# Reading a nanobody interface on a calponin-homology domain

The starting design was a nanobody modelled against a calponin-homology (CH) domain-containing protein from Bilateria, lying across target helices and a neighbouring loop.

Target sequence: MTLGMIWTIILRFAIQDISVEETSAKEGLLLWCQRKTAPYRNVNVQNFHTSWKDGLALCALIHRHRPDLIDYAKLRKDDPIGNLNTAFEVAEKYLDIPKMLDAEDIVNTPKPDEKAIMTYVSCFYHAFAGAELTSTR

Starting nanobody: QVQLVESGGGLVQPGGSLRLSCVASGFTVRLAMMNWFRQAPGKEREFVAGVLGILGITYYADSVKGRFTVSRDDAKNTVYLQMNSLKPEDTGVYYCKRSKYYGYGSLWGQGTQVTVSS

A model of the two together, with the target as the first chain:
Amino acid sequence: MTLGMIWTIILRFAIQDISVEETSAKEGLLLWCQRKTAPYRNVNVQNFHTSWKDGLALCALIHRHRPDLIDYAKLRKDDPIGNLNTAFEVAEKYLDIPKMLDAEDIVNTPKPDEKAIMTYVSCFYHAFAGAELTSTR
Amino acid sequence: QVQLVESGGGLVQPGGSLRLSCVASGFTVRLAMMNWFRQAPGKEREFVAGVLGILGITYYADSVKGRFTVSRDDAKNTVYLQMNSLKPEDTGVYYCKRSKYYGYGSLWGQGTQVTVSS
Repeated sequence: MTLGMIWTIILRFAIQDISVEETSAKEGLLLWCQRKTAPYRNVNVQNFHTSWKDGLALCALIHRHRPDLIDYAKLRKDDPIGNLNTAFEVAEKYLDIPKMLDAEDIVNTPKPDEKAIMTYVSCFYHAFAGAELTSTR
Repeated sequence: QVQLVESGGGLVQPGGSLRLSCVASGFTVRLAMMNWFRQAPGKEREFVAGVLGILGITYYADSVKGRFTVSRDDAKNTVYLQMNSLKPEDTGVYYCKRSKYYGYGSLWGQGTQVTVSS
């Protein structure tokens, strides 16, 4: 069973229950992030909190879809604030995604707010894979 | 004829409330990323709040969290911004925006004036 089939099955049941729909969307979004960032070393998305703290997952997600917008090879894993702000600036300027997170807050919080991160990442899903949400097949 | 039309602005005292409406034509708001922005005189437009896609995920700028609520009526193809506990710094022109996607450009409404003054 492919990841796409799992996502489709989960979405079919979400209509019947708001709580189930939120759970299905979270699991599907996580799988999408994992698939898109799989080629990137030092990116291992497991959740919507600590996995995003160094900013590399966000930058990888942007680079995977728009390699012209980020020079990923020059990013340093020891500069999480710089990485996060690069992603925020690029997303606002080129993807029309408003800034809604604070890089210092993310870095300085041991377990960043999961809903805040998931919400922000959902905007990237809409920007890059929104065709799947508007398509009947 | 794709357009966004805002309404509901006005003059209100500090601590008061207003509800803004954004009626969309030519596309379905339920499938879009719909944002509210505001612009004070002499300043750039700043993000206020938004609602995203089929799941209706809402998000807010820090300056308005707990005071403003964005919502959507899919049957009326309308997005709302409920503004409570208004402050003079909330004064500005409020714009409804559909973010760009799928080769479609961004779409802005004409704006509605909100003035918070004693």

Residues are numbered sequentially along each chain, without an antibody numbering scheme. All structures and binding outcomes here were computed, and none came from an assay.

Binder CDR3 met the target loop at D96, where binder K97 formed a salt bridge and binder S99 and K100 hydrogen-bonded to the backbone. Binder M33, F47, L52, I57 and Y59 covered a largely nonpolar surface that included target P98, M100, T119 and C123. Binder L31, L52 and Y101 gathered around target H126, and binder Y102 rested on target A131.

Every edit was made in the binder. Each candidate was built from and compared with the working design, the best so far, which began as the starting nanobody.

## M33F

M33F in CDR1 sharply decreased predicted affinity. The methionine had packed against target P98 and C123, but the candidate could not be placed reliably. A flexible chain may fit this spot better than a rigid ring.

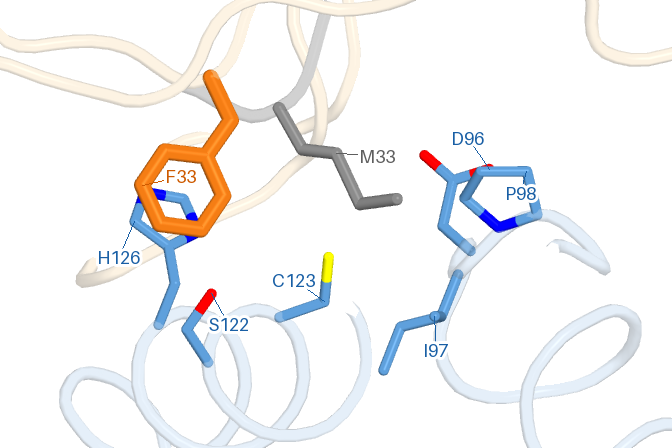
M33F near target P98 and C123, with the old side chain gray, the new one orange and target residues blue. Dashes in these pictures mark polar contacts in a single prediction; some don't hold up in repeat predictions, and the text doesn't count them.

## Y59E and Y102N

Y59E in CDR2, with Y102N in CDR3, was predicted to destabilize the complex severely. Binder Y59 had covered target M100 and T119, and binder Y102 had covered target A131. No dependable pose emerged. Both edits traded a ring for a smaller polar group, so either could have cost packing.

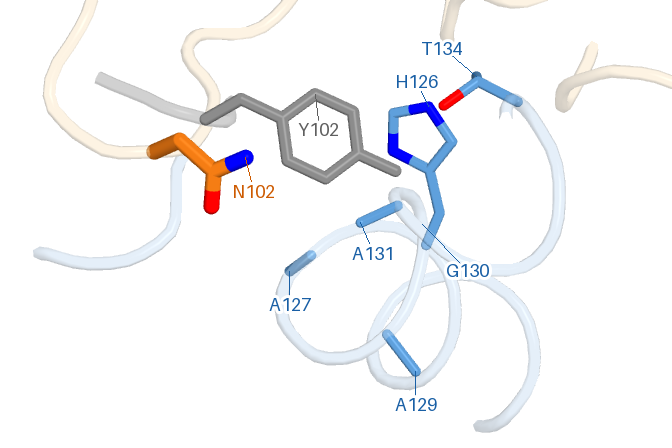
Y102N near target A131 and T134, with the variant laid onto the earlier design's pose.

## A32K and S99N

The candidate carrying A32K in CDR1 and S99N in CDR3 was predicted to bind far more weakly. Binder A32 had only grazed target H126, while binder S99 hydrogen-bonded to the backbone of target D96. The new placement was uncertain. Both side chains grew, making crowding plausible at either site.

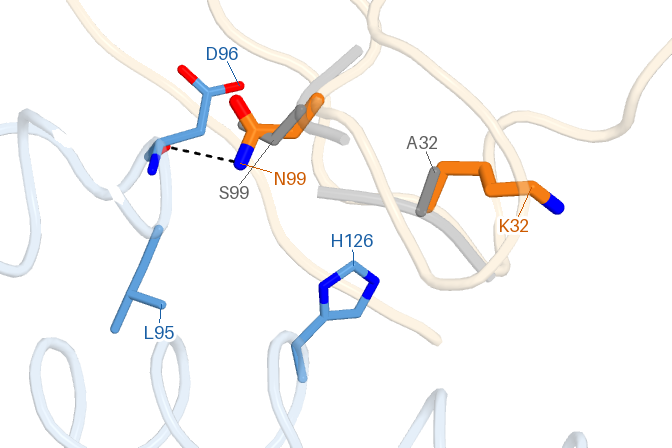
S99N and A32K with target L95, D96 and H126.

## I57L

With I57L in CDR2, predicted affinity increased. Leucine packed on target T119 as isoleucine had, while binder L31 lost a backbone hydrogen bond to target H126. Moving the branch farther from the backbone may have eased the fit, although the contacts do not explain the gain. This candidate became the working design.

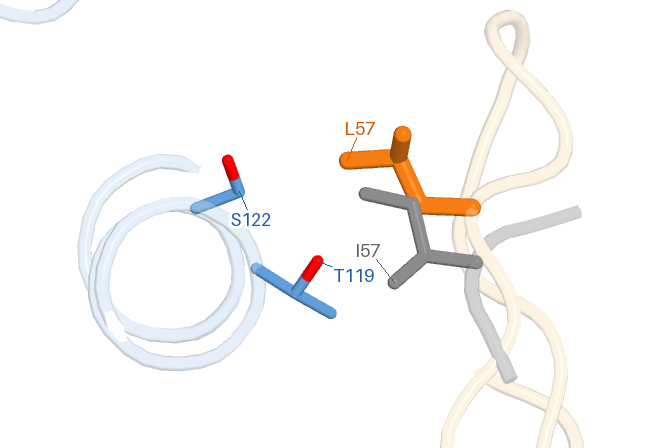
I57L beside target T119 and S122.

## I54T and S99R

Combining I54T in CDR2 with S99R caused a large drop in predicted affinity, and the model settled on no clear binding position. Binder I54 had no consistent target contact, whereas binder S99 lay against target D96. Arginine could in principle pair with that aspartate, but may have been too long. Its effect was not isolated.

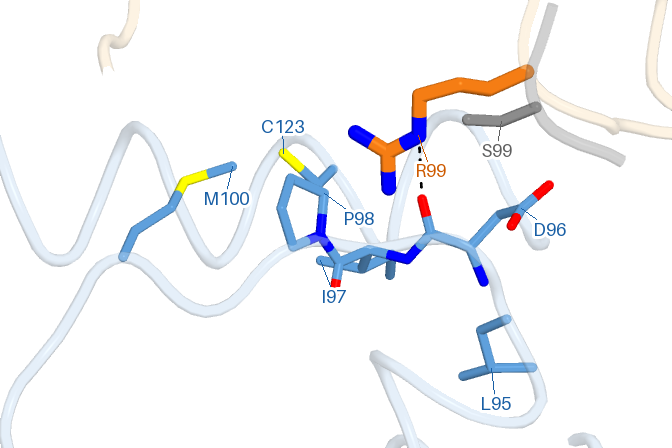
S99R near target L95, D96 and I97.

## L31V and S106D

L31V in CDR1 and S106D in CDR3 were together predicted to destabilize the complex greatly. The original residues had only brushed target H126 and D96, respectively, and the new arrangement was unresolved. An aspartate near target D96 might be repelled, though the shorter valine could also have mattered.

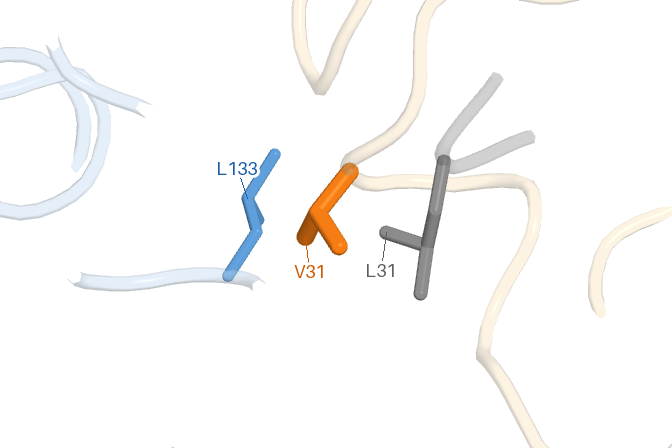
L31V with target L133.

## G56F

The G56F candidate was predicted to bind more weakly. Neither residue at this CDR2 position held a steady target contact, so the contacts offer no explanation. Glycine permits backbone angles that phenylalanine disfavors, and the loop may have relied on them.

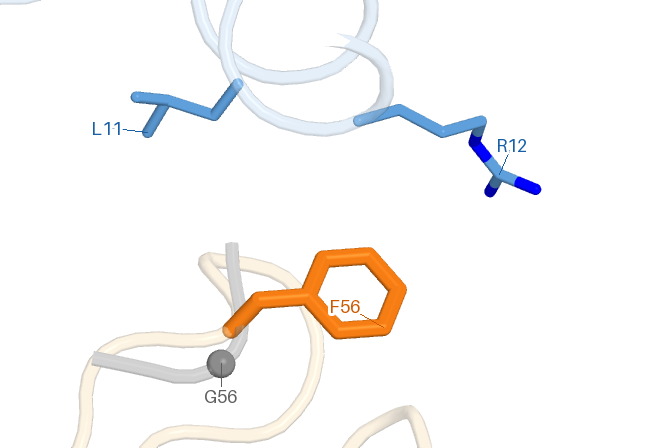
G56F with target L11 and R12.

## R30Q and N35V

Predicted affinity fell steeply with the CDR1 edits R30Q and N35V. Binder R30 had made no lasting target contact, and binder N35 only skimmed target P98. The candidate lacked a trustworthy pose. Such slight contacts do not account for the loss, which might reflect altered support for the binding loops.

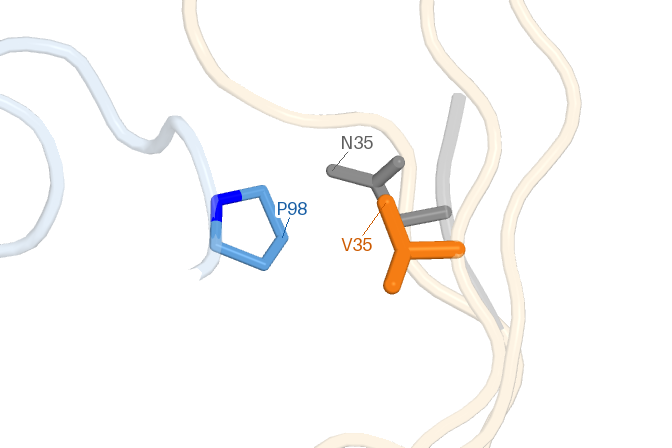
N35V near target P98.

## Y59M

On its own, Y59M was predicted to weaken binding greatly. The tyrosine had packed on target M100 and T119, and methionine yielded no reliable complex. Hydrophobic character alone was apparently insufficient to replace the broad ring and its hydroxyl.

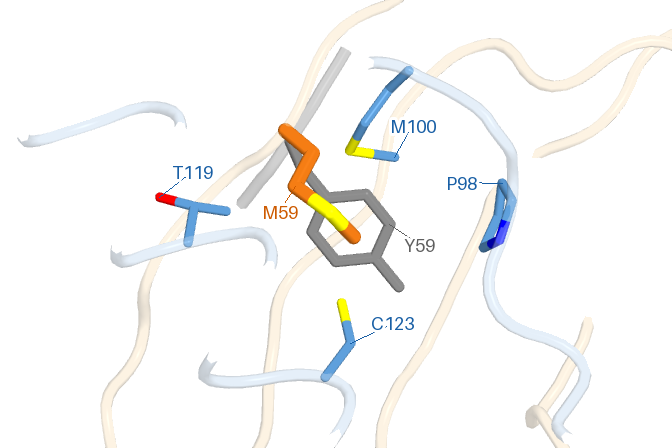
Y59M with target P98, M100, T119 and C123.

## L55T and Y59F

The CDR2 pair L55T and Y59F was predicted to be strongly destabilizing. Binder L55 had rested on target A25, and binder Y59 on target M100 and T119. The candidate's orientation remained uncertain. Phenylalanine kept the ring, but the accompanying loss of leucine prevented any conclusion about the tyrosine hydroxyl.

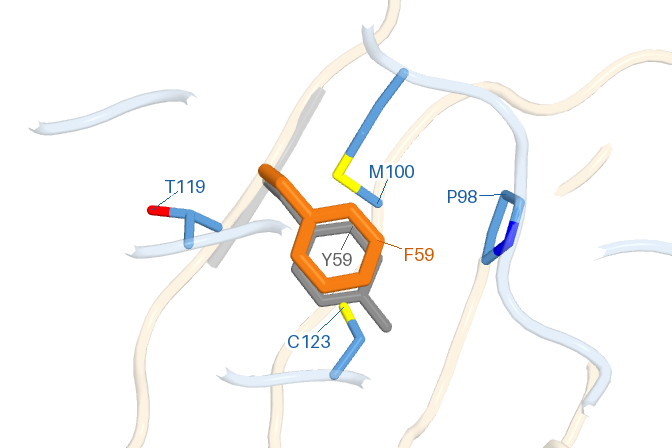
Y59F near target M100 and T119.

## Y101W

Y101W in CDR3 left predicted affinity essentially unchanged. Tryptophan packed against target H126 just as tyrosine had, suggesting that either aromatic face could serve against the histidine. The working design kept Y101.

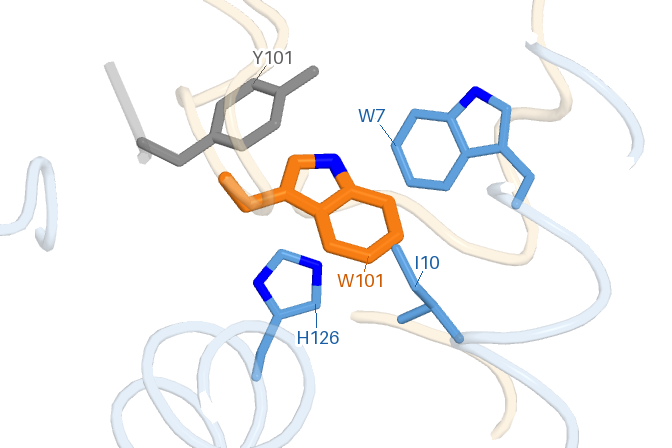
Y101W with target W7, I10 and H126.

## S99I

S99I alone produced a large decrease in predicted affinity, with no credible pose. Serine had packed against target D96 and hydrogen-bonded to its backbone. Isoleucine adds branched bulk and has no hydroxyl. Together with the earlier asparagine and arginine candidates, this suggested a tight site suited to a small polar residue.

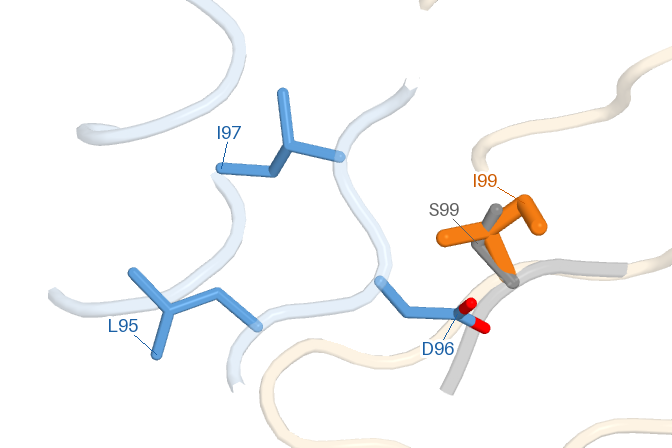
S99I near target L95, D96 and I97, with the variant laid onto the earlier design's pose.

## I54T and Y102H

The candidate with I54T and Y102H was predicted to bind more tightly. Binder position 54 had no steady target contact before or after. In the working design, binder Y102 packed on target G130, A131 and T134, and the smaller histidine kept only A131. The contacts do not explain the improvement, and neither edit can take sole credit. Both were carried into the working design.

Since T54 was tolerated here, S99R became the likelier cause of the earlier loss with I54T and S99R.

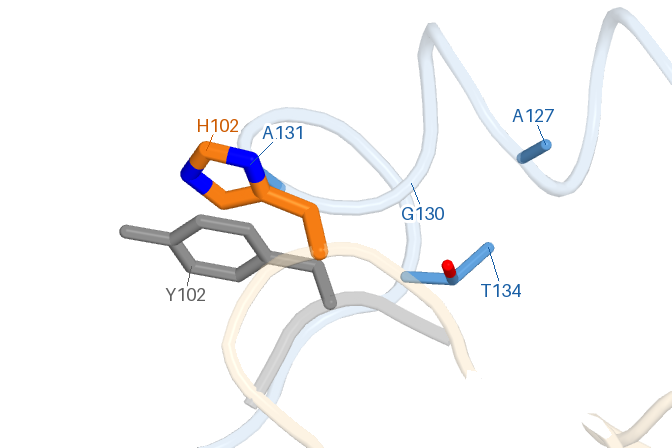
Y102H near target G130, A131 and T134.

## K100W and Y104F

Together, the CDR3 edits K100W and Y104F were predicted to destabilize the complex markedly. Binder K100 had hydrogen-bonded to the backbone of target Y94 and, through its own backbone, to target D96, while packing on target L95 and D96. Tryptophan instead lay against target H126 and A127. Binder position 104 lost its faint contact with target T136 and R137. Releasing the target loop seems the likelier cause, although the edits were not separated.

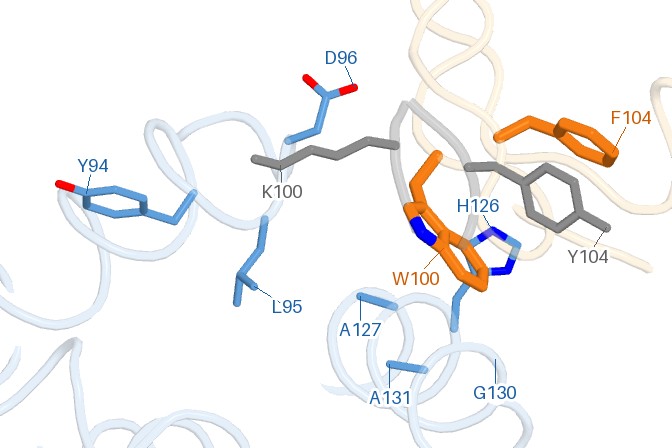
K100W and Y104F with target Y94, L95, D96, H126 and A127.

## Y59G

Predicted affinity dropped sharply with Y59G. Glycine lost the tyrosine's packing on target M100 and scarcely reached target T119. The binder shifted, bringing its framework residue F47 onto target M100 and taking binder M33 off target P98. The tyrosine therefore appeared to help set the whole binder's position.

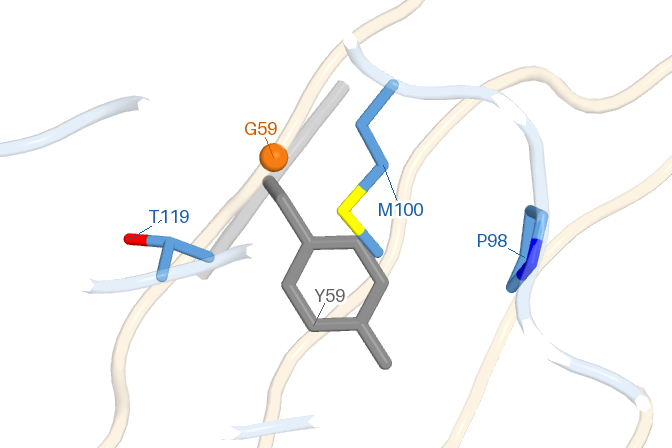
Y59G with target P98, M100 and T119.

## K100Y

With K100Y, the binder was predicted to bind much more weakly. Tyrosine retained the backbone hydrogen bond and packing with target D96, but lost the hydrogen bond to target Y94 and the packing on target L95. The pose moved, and binder L57 left target T119. As with tryptophan, a ring seemed unable to replace lysine's slender chain and terminal amine.

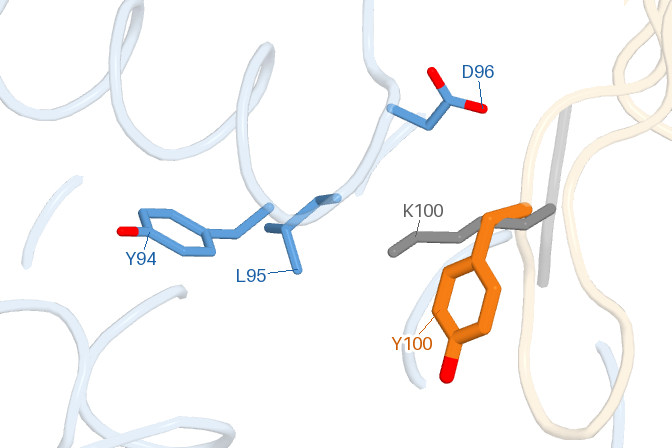
K100Y beside target Y94, L95 and D96.

## M33P and S99T

A steep decrease in predicted affinity followed M33P and S99T, and the complex could not be modelled with confidence. Binder M33 had by then been packing on target I97, P98, C123 and H126, a reach that proline lacks. Threonine kept the hydroxyl of binder S99 but added a methyl, possibly crowding target D96. Either edit could have been responsible.

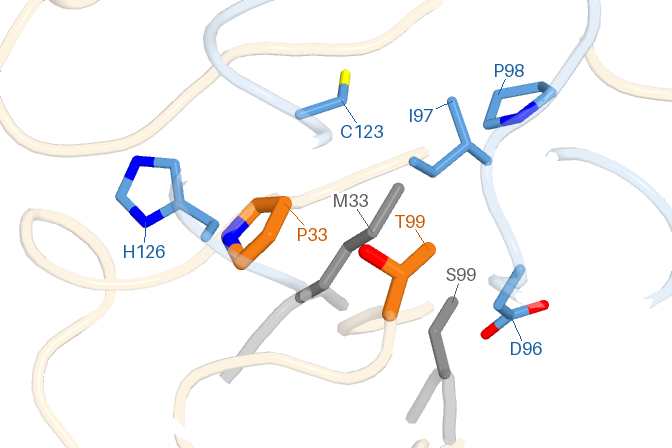
M33P and S99T with target D96, I97, P98, C123 and H126.

## L57P and Y104R

L57P with Y104R was predicted to destabilize the complex substantially. Proline gave up leucine's packing on target T119, and arginine lost tyrosine's light touch on target T136 and R137. The binder moved, and its M33 came off target P98. Proline may have distorted CDR2, but arginine could also have contributed.

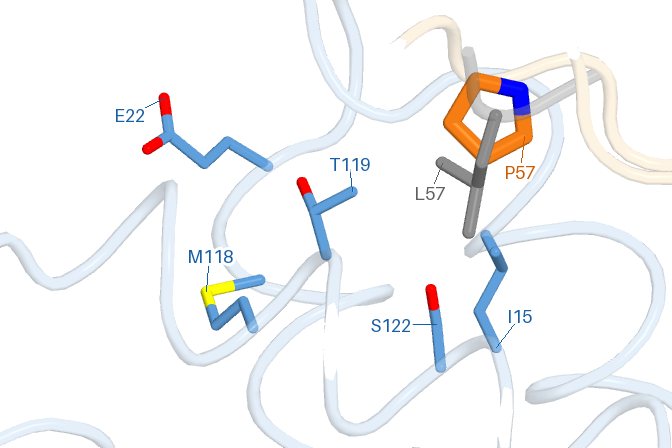
L57P near target M118, T119 and S122.

## The final design

The best design overall carried I54T, I57L and Y102H. It was predicted to bind far more tightly than the starting nanobody, with a confidently modelled interface.

Final nanobody: QVQLVESGGGLVQPGGSLRLSCVASGFTVRLAMMNWFRQAPGKEREFVAGVLGTLGLTYYADSVKGRFTVSRDDAKNTVYLQMNSLKPEDTGVYYCKRSKYHGYGSLWGQGTQVTVSS

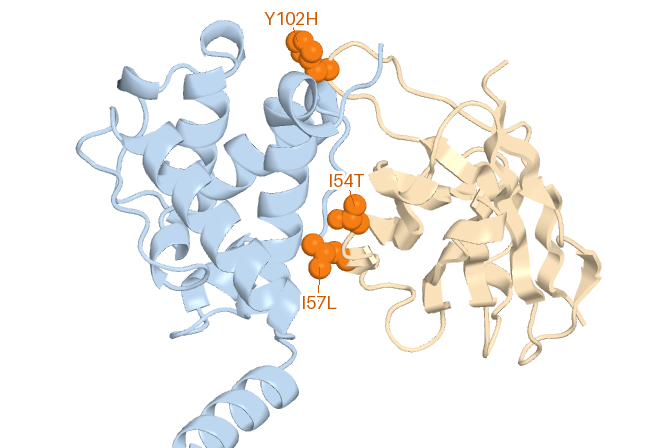
The final complex, with the target pale blue, the binder pale orange and side chains that differ from the start as orange spheres.

## What this target wants from a binder

At the target loop around D96, the predictions favored a precise polar fit. Binder K97 supplied the salt bridge, a small S99 hydrogen-bonded to the backbone, and a long, flexible K100 reached the backbone of target Y94.

On the adjoining surface, they favored closely fitted packing: flexible binder M33 against target P98 and C123, binder Y59 over target M100 and T119, and binder L57 on target T119. Binder F47, L52 and L55 added nonpolar contacts, though none was varied alone. Target H126 accepted tyrosine or tryptophan at binder position 101. Histidine at binder position 102, against target A131, was favored in combination with T54.

The predictions argued against bulk at binder position 99, aromatic rings at 33 and 100, removing the ring at 59, and replacing G56 with phenylalanine. Overall, they favored modest edits that preserved the hydrogen bonds to the target loop and the packing beside it.